Engineer: The target is a ketosteroid isomerase-like protein from Phyllobacterium: MTTASDTIDVAAIEQCEERLRLAMLAGDVEALKKLLAEDLTFIDHQGRRVDKAADLEIYRNGVLEFMNIEVLDRVIKPLDNVALVSLRARVTGTYYGEKFSEKLAYTRVWSRKSNAWTVISVHCSRITM

The starting binder is an antibody Fv: VH: QVQLQESGPGLVKPSETLSLTCTVSGFSIKYFLWHWVRQAPGKGLEWLGVINKNGITHYNTPFTSRLTISVDTSKNQFSLKLSSVTAADTAVYYCARSGLNTGFHWGQGTLVTVSS VL: EIVLTQSPDFQSVTPKEKVTITCRASQSVSNALHWYQQKPDQSPKLLIKHASILMSGIPSRFSGSGSGTDFTLTINSLEAEDAATYYCQQSQSFPYTFGQGTKLEIK

Modelled complex:
Amino acid sequence: MTTASDTIDVAAIEQCEERLRLAMLAGDVEALKKLLAEDLTFIDHQGRRVDKAADLEIYRNGVLEFMNIEVLDRVIKPLDNVALVSLRARVTGTYYGEKFSEKLAYTRVWSRKSNAWTVISVHCSRITM
Amino acid sequence: QVQLQESGPGLVKPSETLSLTCTVSGFSIKYFLWHWVRQAPGKGLEWLGVINKNGITHYNTPFTSRLTISVDTSKNQFSLKLSSVTAADTAVYYCARSGLNTGFHWGQGTLVTVSS
Amino acid sequence: EIVLTQSPDFQSVTPKEKVTITCRASQSVSNALHWYQQKPDQSPKLLIKHASILMSGIPSRFSGSGSGTDFTLTINSLEAEDAATYYCQQSQSFPYTFGQGTKLEIK
Repeated sequence: MTTASDTIDVAAIEQCEERLRLAMLAGDVEALKKLLAEDLTFIDHQGRRVDKAADLEIYRNGVLEFMNIEVLDRVIKPLDNVALVSLRARVTGTYYGEKFSEKLAYTRVWSRKSNAWTVISVHCSRITM
Repeated sequence: QVQLQESGPGLVKPSETLSLTCTVSGFSIKYFLWHWVRQAPGKGLEWLGVINKNGITHYNTPFTSRLTISVDTSKNQFSLKLSSVTAADTAVYYCARSGLNTGFHWGQGTLVTVSS
Repeated sequence: EIVLTQSPDFQSVTPKEKVTITCRASQSVSNALHWYQQKPDQSPKLLIKHASILMSGIPSRFSGSGSGTDFTLTINSLEAEDAATYYCQQSQSFPYTFGQGTKLEIK
């Protein structure tokens, strides 16, 4: 069931998701700092736990450089001051200068505090054939 | 923060060998691809060649007989030697880093003048 | 070898105008095409990577488009500080090559 409040929250989260995608593509560490919560929990596609500082450092040093992030599908479920995002994406880029091409599934949790949405949790897995 | 700094003599006599070193700081040279590019005064950019951590190189065709690029991973440096230089080799020389098929992150550049 | 041909070679431009610079490759470079800005006595600066991805810190008036052989750099509303020489560069295959450059001057 969708209410007027749910519709507004979805639009806001779509904007946040696009800002995040563009920041990742540009390697924009300052934008990423604003979009990620200080207590971010991130489980990467290998099952490793990554904190905010580690995630930012990969971008800062150019270790991870995206060439493309194509959202294949996305479902947004707003829950008051929290939003669950389930998406699949095709990503290409380089990691330590070596090319990668992957399909990834993400669950991302956004939390609103003081009129600002930040990502508090990410779980990522590789989509295989 | 990754930084690339070129160093070497600013003046080289004709027929001698131009030798430059790029020192990489803030990051290990064991990753990525490492390039030399030059720019003659008032002219465009000219890609000279590339080296990886294993010393495998590819040189631009006009330079294959005169150019040597080498890497020293223990010093986090890579180097350029260009033999038999003439006035036409006067240029600003840049080192740069890239990944496979990515754009360049440039050094500061160093002017080398070939003159008697 | 892949030849990159830029157009125009130079352009004198009034501030606030839209500027379009093209880069044509002699064979496909997919999206491995990058744009640099170079001001006098400075290193080239990466503006746009992979044809269309704007680098961090670059003003949003800059944009890039294209794939394959035909690429465009657009400055939507030219600022005086945008007077510079612009280069395209392909990283699809060795030898890597640059376009000949496009010099923009302010009227």

How does it sit?

Analyst: All structures and binding effects here are predicted, with no binder made or tested. H: and L: mark the binder's heavy and light chains, target residues have no prefix, and numbering is sequential along each chain.

In CDR-H1, H:F27, H:Y31 and H:F32 gather around target Y96. CDR-H3 hydrogen-bonds to K99 and to the backbone of N61 and G97. Framework residue L:K49 bonds to the backbone of L25 and F66, while CDR-L2 covers L25, M67 and D28.

Engineer: The starting design is our template, replaced whenever a step improves on it. Take H:T102R, at a CDR-H3 threonine that rests against T94. Is this variant predicted to be the better binder?

Analyst: No, predicted far worse. It has no reliable placement on the target, so its contacts are unknown. Arginine may be too long for the space threonine occupies.

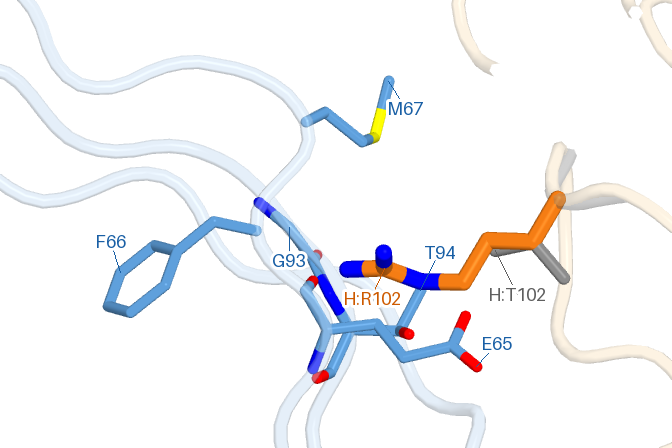
H:T102R is overlaid on the template's pose near E65, M67 and T94, with the old side chain gray, the new one orange and target residues blue. Dashes in these pictures mark polar contacts in a single prediction; some don't hold up in repeat predictions, and the text doesn't count them.

Engineer: H:F32W enlarges a ring that lies against Y96 and G97. How would you characterise its impact on the bound state?

Analyst: The modelled bound state is strongly destabilised, and no dependable pose emerges. The larger indole probably fits poorly against this target loop, even though it keeps the position aromatic.

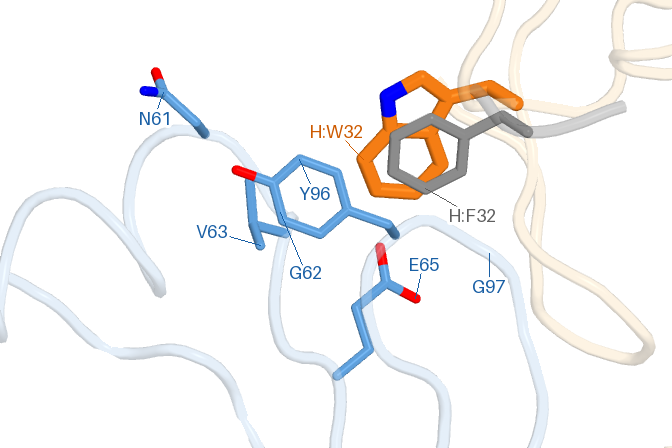
H:F32W is shown with target G62, V63, Y96 and G97.

Engineer: H:Y31D/H:T102S changes the tyrosine touching Y96 and the threonine touching T94. Is that a stronger binder than the template, or a weaker one?

Analyst: A much weaker one, by prediction, with an uncertain binding position. Aspartate replaces an aromatic surface with a charge, and serine lacks threonine's methyl group. Either could cost packing, but this step cannot separate them.

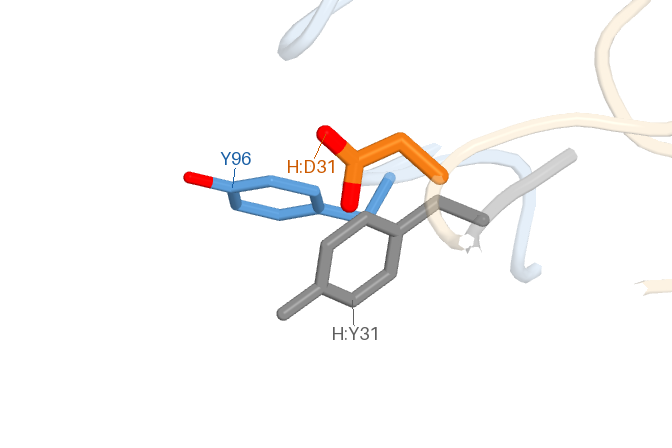
H:Y31D is overlaid on the template's pose beside target Y96.

Engineer: H:L33Y/L:Q92D alters residues in CDR-H1 and CDR-L3, neither in lasting contact with the target. Does the variant bind more tightly or more loosely?

Analyst: Much more tightly, as computed, so both edits enter the template. H:Y33 lies against E98 and hydrogen-bonds to it, while L:D92 makes no consistent contact. Tyrosine's reach and its hydroxyl suit a glutamate partner, making it the likelier contributor, though the pair shares the result.

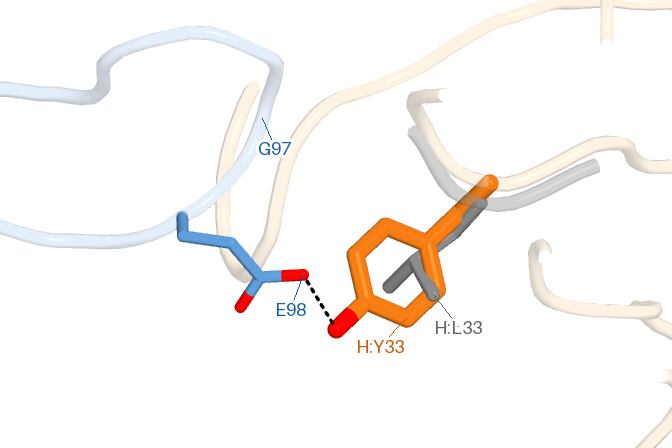
H:L33Y is shown beside target G97 and E98.

Engineer: H:Y33T swaps that tyrosine on E98 for a smaller hydroxyl-bearing residue. Is it predicted to be the better binder?

Analyst: No, predicted far worse, without a trustworthy pose. A hydroxyl alone seems insufficient, perhaps because threonine holds it too near the backbone to reach E98.

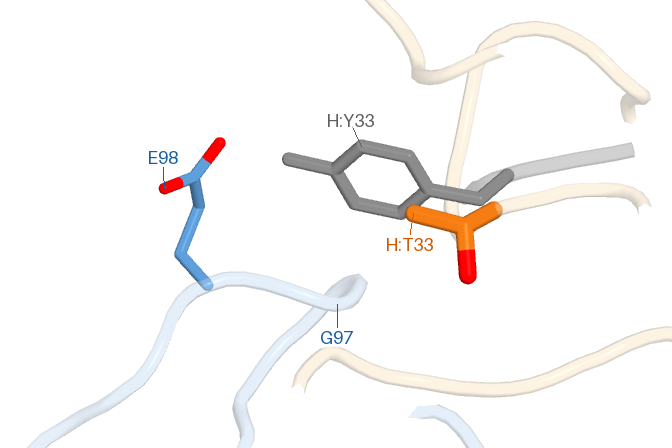
H:Y33T is shown beside target G97 and E98.

Engineer: H:Y31F/H:Y33F removes the hydroxyls from the tyrosines contacting Y96 and E98, respectively. What happens to the bound state?

Analyst: It is predicted to be greatly destabilised. H:F31 still rests on Y96, but H:F33 loses E98 and only grazes G97. That points toward position 33, without clearing the other edit.

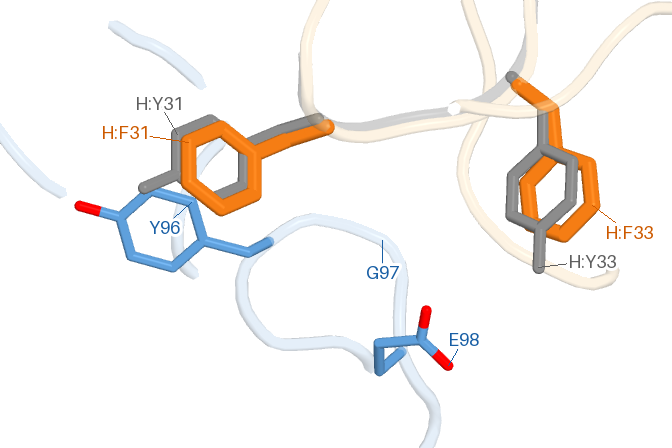
H:Y31F/H:Y33F is shown with target Y96, G97 and E98.

Engineer: And H:Y33F alone, changing just the tyrosine bonded to E98: a stronger binder or a weaker one?

Analyst: A far weaker one in the prediction. Again the ring merely brushes G97. This isolates the hydroxyl, and together with the threonine result suggests that the position needs a polar tip held out on a ring. The template keeps H:Y33.

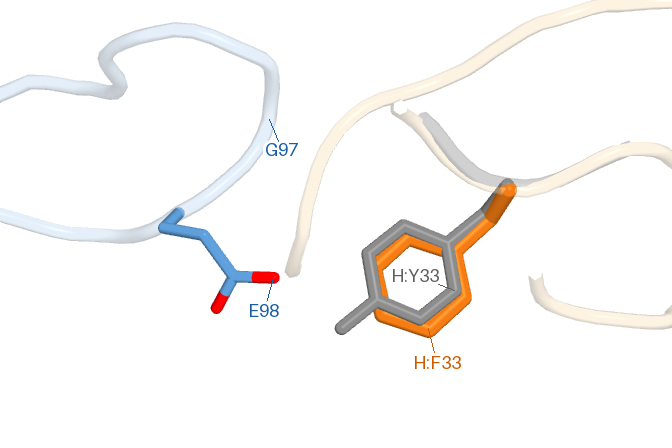
H:Y33F is shown beside target G97 and E98.

Engineer: H:R97L replaces the CDR-H3 arginine that hydrogen-bonds to the backbone of N61. Is binding tighter or looser?

Analyst: Far looser, as modelled, and the complex has no convincing arrangement. Leucine's side chain cannot donate a hydrogen bond, so the edit plausibly removes an anchor and leaves polar backbone without its partner.

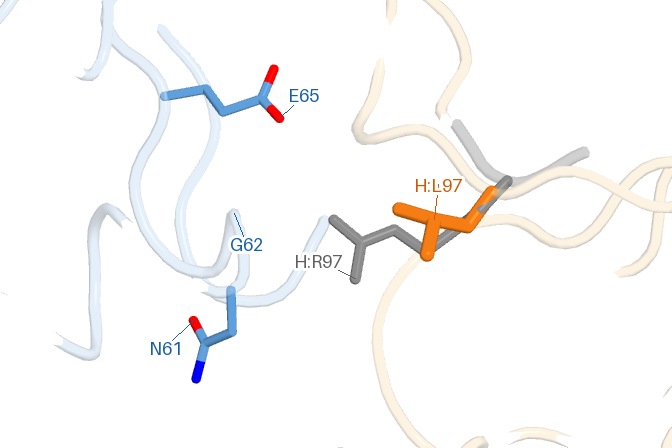
H:R97L is shown with target N61, G62 and E65.

Engineer: H:I29V trims a CDR-H1 residue that has no persistent contact with the target. Is this predicted to be the better binder?

Analyst: Yes, predicted better, and H:V29 joins the template. Valine has no persistent contact either, so the contacts do not explain the gain. An indirect effect on the loop's shape is possible.

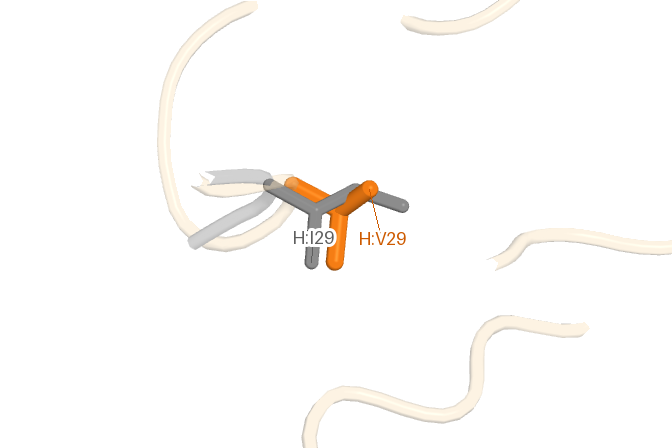
H:I29V is shown with no target residue near enough to draw.

Engineer: H:G99A adds a methyl group in CDR-H3, where glycine just skims G97. How does that affect the bound state?

Analyst: The computed bound state is destabilised. Alanine presses against T94 and G97, but H:T102 loses its own contact with T94. The methyl may displace its neighbour, a reminder that added contacts can come at a cost. Glycine stays.

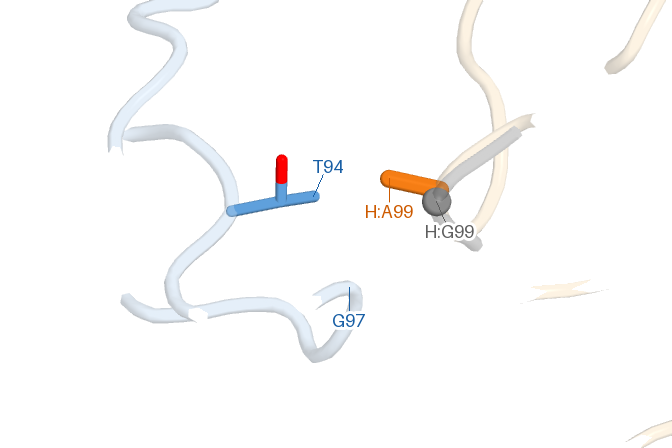
H:G99A is shown beside target T94 and G97.

Engineer: Next is H:T102H/L:H50L. In this template the threonine touches E65 and T94, and the CDR-L2 histidine touches M67. Stronger or weaker?

Analyst: Weaker, by prediction. H:H102 contacts E65, M67 and T94 and hydrogen-bonds to T94, while L:L50 keeps the contact with M67. However, L:K49 loses its packing and salt bridge with E65, and L:I53 loses M67. Those losses may outweigh the gains, though neither edit can be blamed alone.

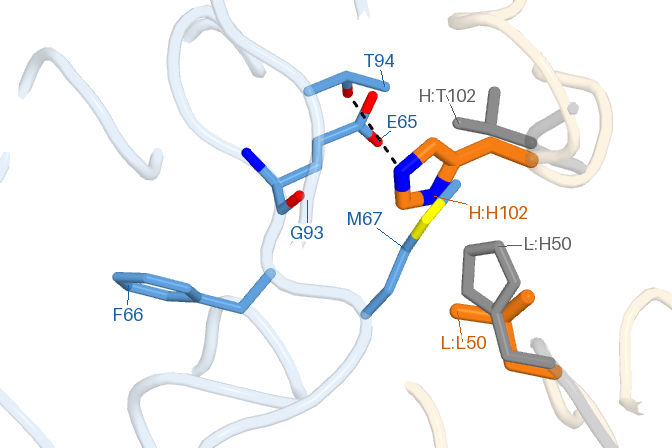
H:T102H/L:H50L is shown with target E65, M67 and T94.

Engineer: H:L100H changes a CDR-H3 leucine that leans on K99 and bonds to G97 backbone to backbone. Does it bind more tightly or more loosely?

Analyst: Neither; it is expected to bind about as well, and the template is unchanged. Histidine keeps both contacts, as suits a bond that needs no particular side chain. H:N101 loses its bond to K99 and H:T102 its contact with T94, with no evident net cost.

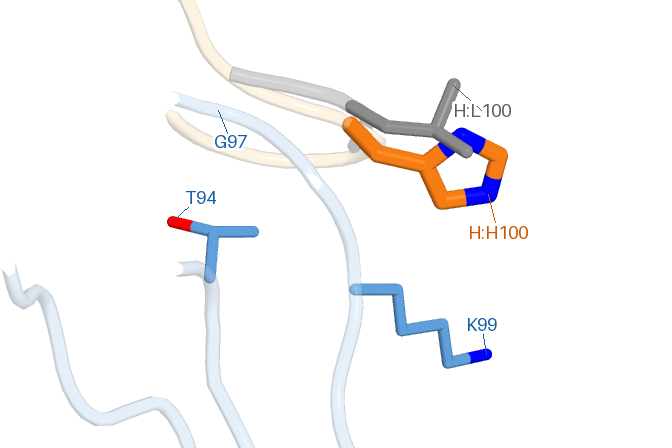
H:L100H is shown with target T94, G97 and K99.

Engineer: Consider H:Y33R/L:I53F. The tyrosine now only brushes G97 and E98, while the CDR-L2 isoleucine sits against L25 and M67. Is the variant predicted to be better?

Analyst: No, predicted far worse, with no well-defined pose. Arginine might seem a match for E98, but it may not reproduce tyrosine's fit, and phenylalanine may crowd L25 and M67. Either or both could be responsible.

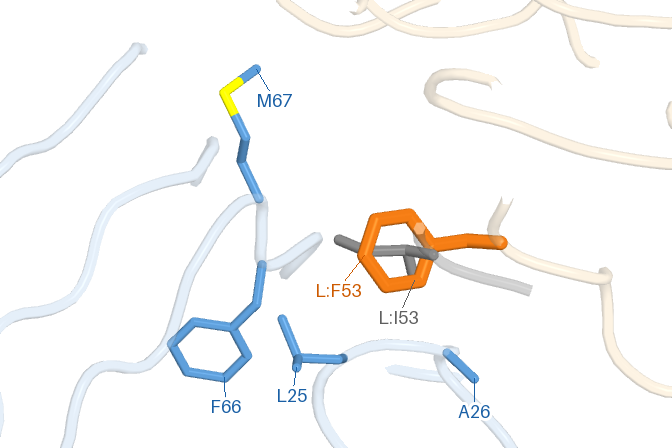
L:I53F is shown with target L25, A26, F66 and M67.

Engineer: H:T102S/L:N31S shortens the threonine on E65 and T94, along with a CDR-L1 asparagine that grazes M67. What is the impact on the bound state?

Analyst: It is strongly destabilised in the prediction. H:S102 hardly reaches E65, L:S31 has no regular contact, and L:K49 again loses its packing and salt bridge with E65. Threonine's methyl may help organise this patch. Both variants with serine at heavy position 102 fare badly, although each carries another edit.

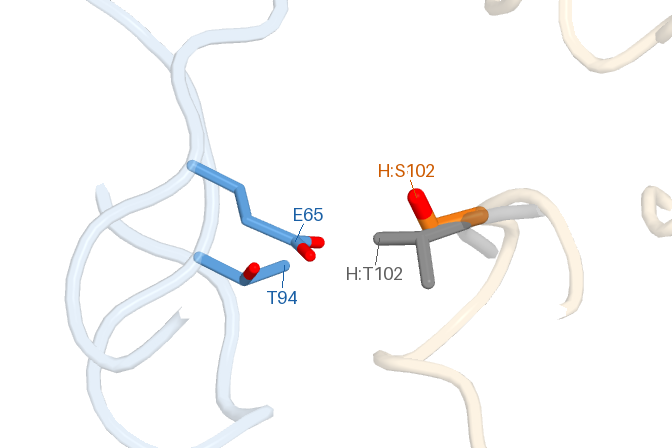
H:T102S is shown beside target E65 and T94.

Engineer: L:S56D changes the CDR-L2 serine lying against D28. Does that give a stronger binder or a weaker one?

Analyst: A much weaker one, as computed, and its placement is unresolved. Repulsion between the new aspartate and target D28 is the likely reason, since neutral serine can sit there without that penalty.

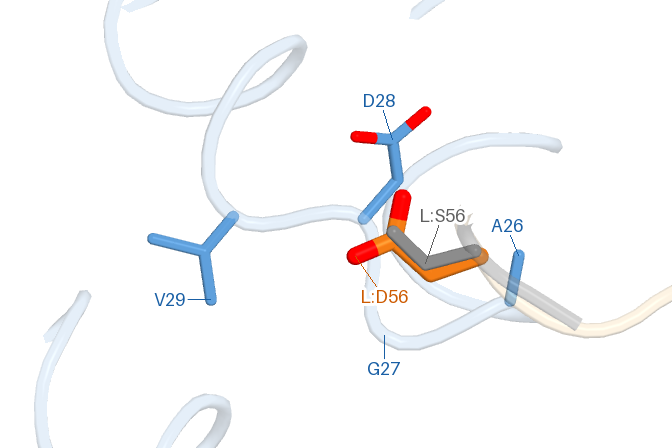
L:S56D is shown with target A26, G27, D28 and V29.

Engineer: H:L100Q replaces the leucine that contacts K99 and shares a backbone bond with G97. Tighter or looser than the template?

Analyst: Tighter, by prediction, and the edit is carried forward. Glutamine preserves both contacts and adds a hydrogen bond to the backbone of K99. Its flexible amide probably reaches a partner that leucine cannot bond to and histidine does not engage in that way.

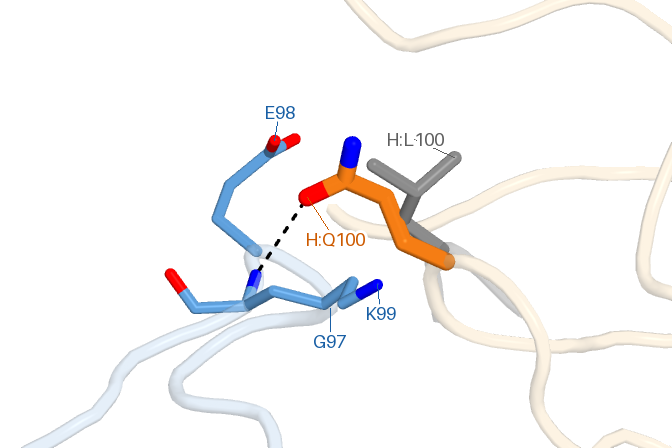
H:L100Q is shown with target G97, E98 and K99.

Engineer: H:T102Y puts a ring in place of the threonine, which now rests on E65. Is this predicted to be the better binder?

Analyst: No, predicted far worse. Tyrosine still touches E65, but L:K49 loses its packing and salt bridge there, and H:N101 loses its bond to K99. The bulky ring seems to disturb its neighbours, consistent with a site that suits threonine's size and shape.

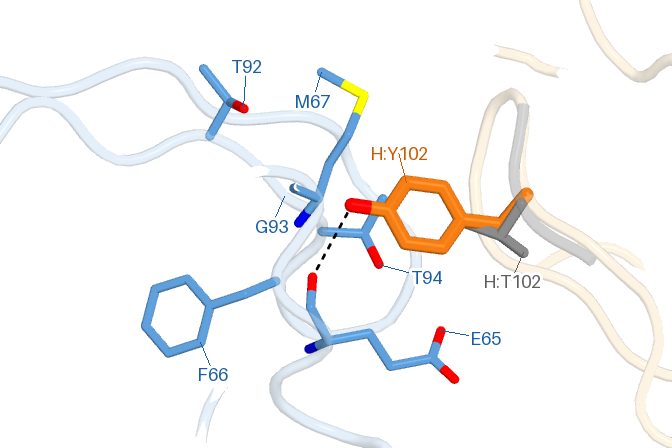
H:T102Y is shown with target E65, F66, M67 and T94.

Engineer: Which design is best overall?

Analyst: The one carrying H:I29V/H:L33Y/H:L100Q/L:Q92D, which has a confidently modelled interface and is predicted to bind far better than the start: VH: QVQLQESGPGLVKPSETLSLTCTVSGFSVKYFYWHWVRQAPGKGLEWLGVINKNGITHYNTPFTSRLTISVDTSKNQFSLKLSSVTAADTAVYYCARSGQNTGFHWGQGTLVTVSS VL: EIVLTQSPDFQSVTPKEKVTITCRASQSVSNALHWYQQKPDQSPKLLIKHASILMSGIPSRFSGSGSGTDFTLTINSLEAEDAATYYCQQSDSFPYTFGQGTKLEIK

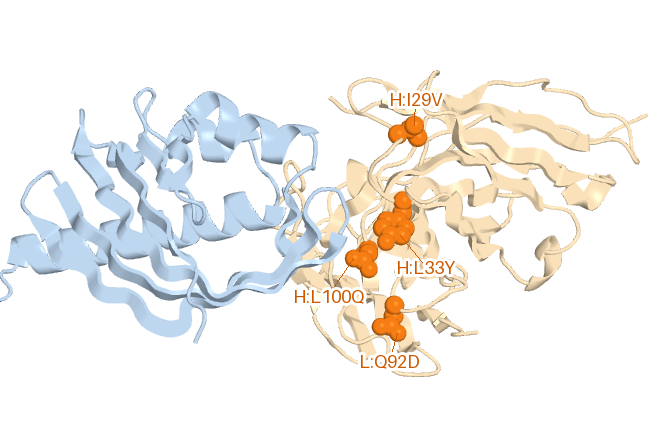
The whole final complex is shown with the target pale blue, the binder pale orange and side chains that differ from the start as orange spheres.

Engineer: What does this target want from a binder?

Analyst: The predictions favor aromatic rings around Y96, supplied by H:F27, H:Y31 and H:F32. They also favor hydrogen bonds to the target's backbone: H:R97 to N61, H:Q100 to G97 and K99, and L:K49 to L25 and F66. H:N101 adds a bond to K99, L:H50 and L:I53 cover M67, and small, neutral L:S56 bonds to D28.

Around E65, they favor compact H:T102 alongside the salt bridge from L:K49. Tyrosine is preferred at heavy position 33, although its bond to E98 is not a steady feature of the final interface. H:V29 helps without a clear contact, and the contribution of L:D92 is unknown.

They argue against extra bulk at heavy positions 32, 99 and 102, against losing the polar tip of H:Y33 or H:R97, and against negative charge beside D28. New contacts look most useful when they leave the neighbouring ones intact.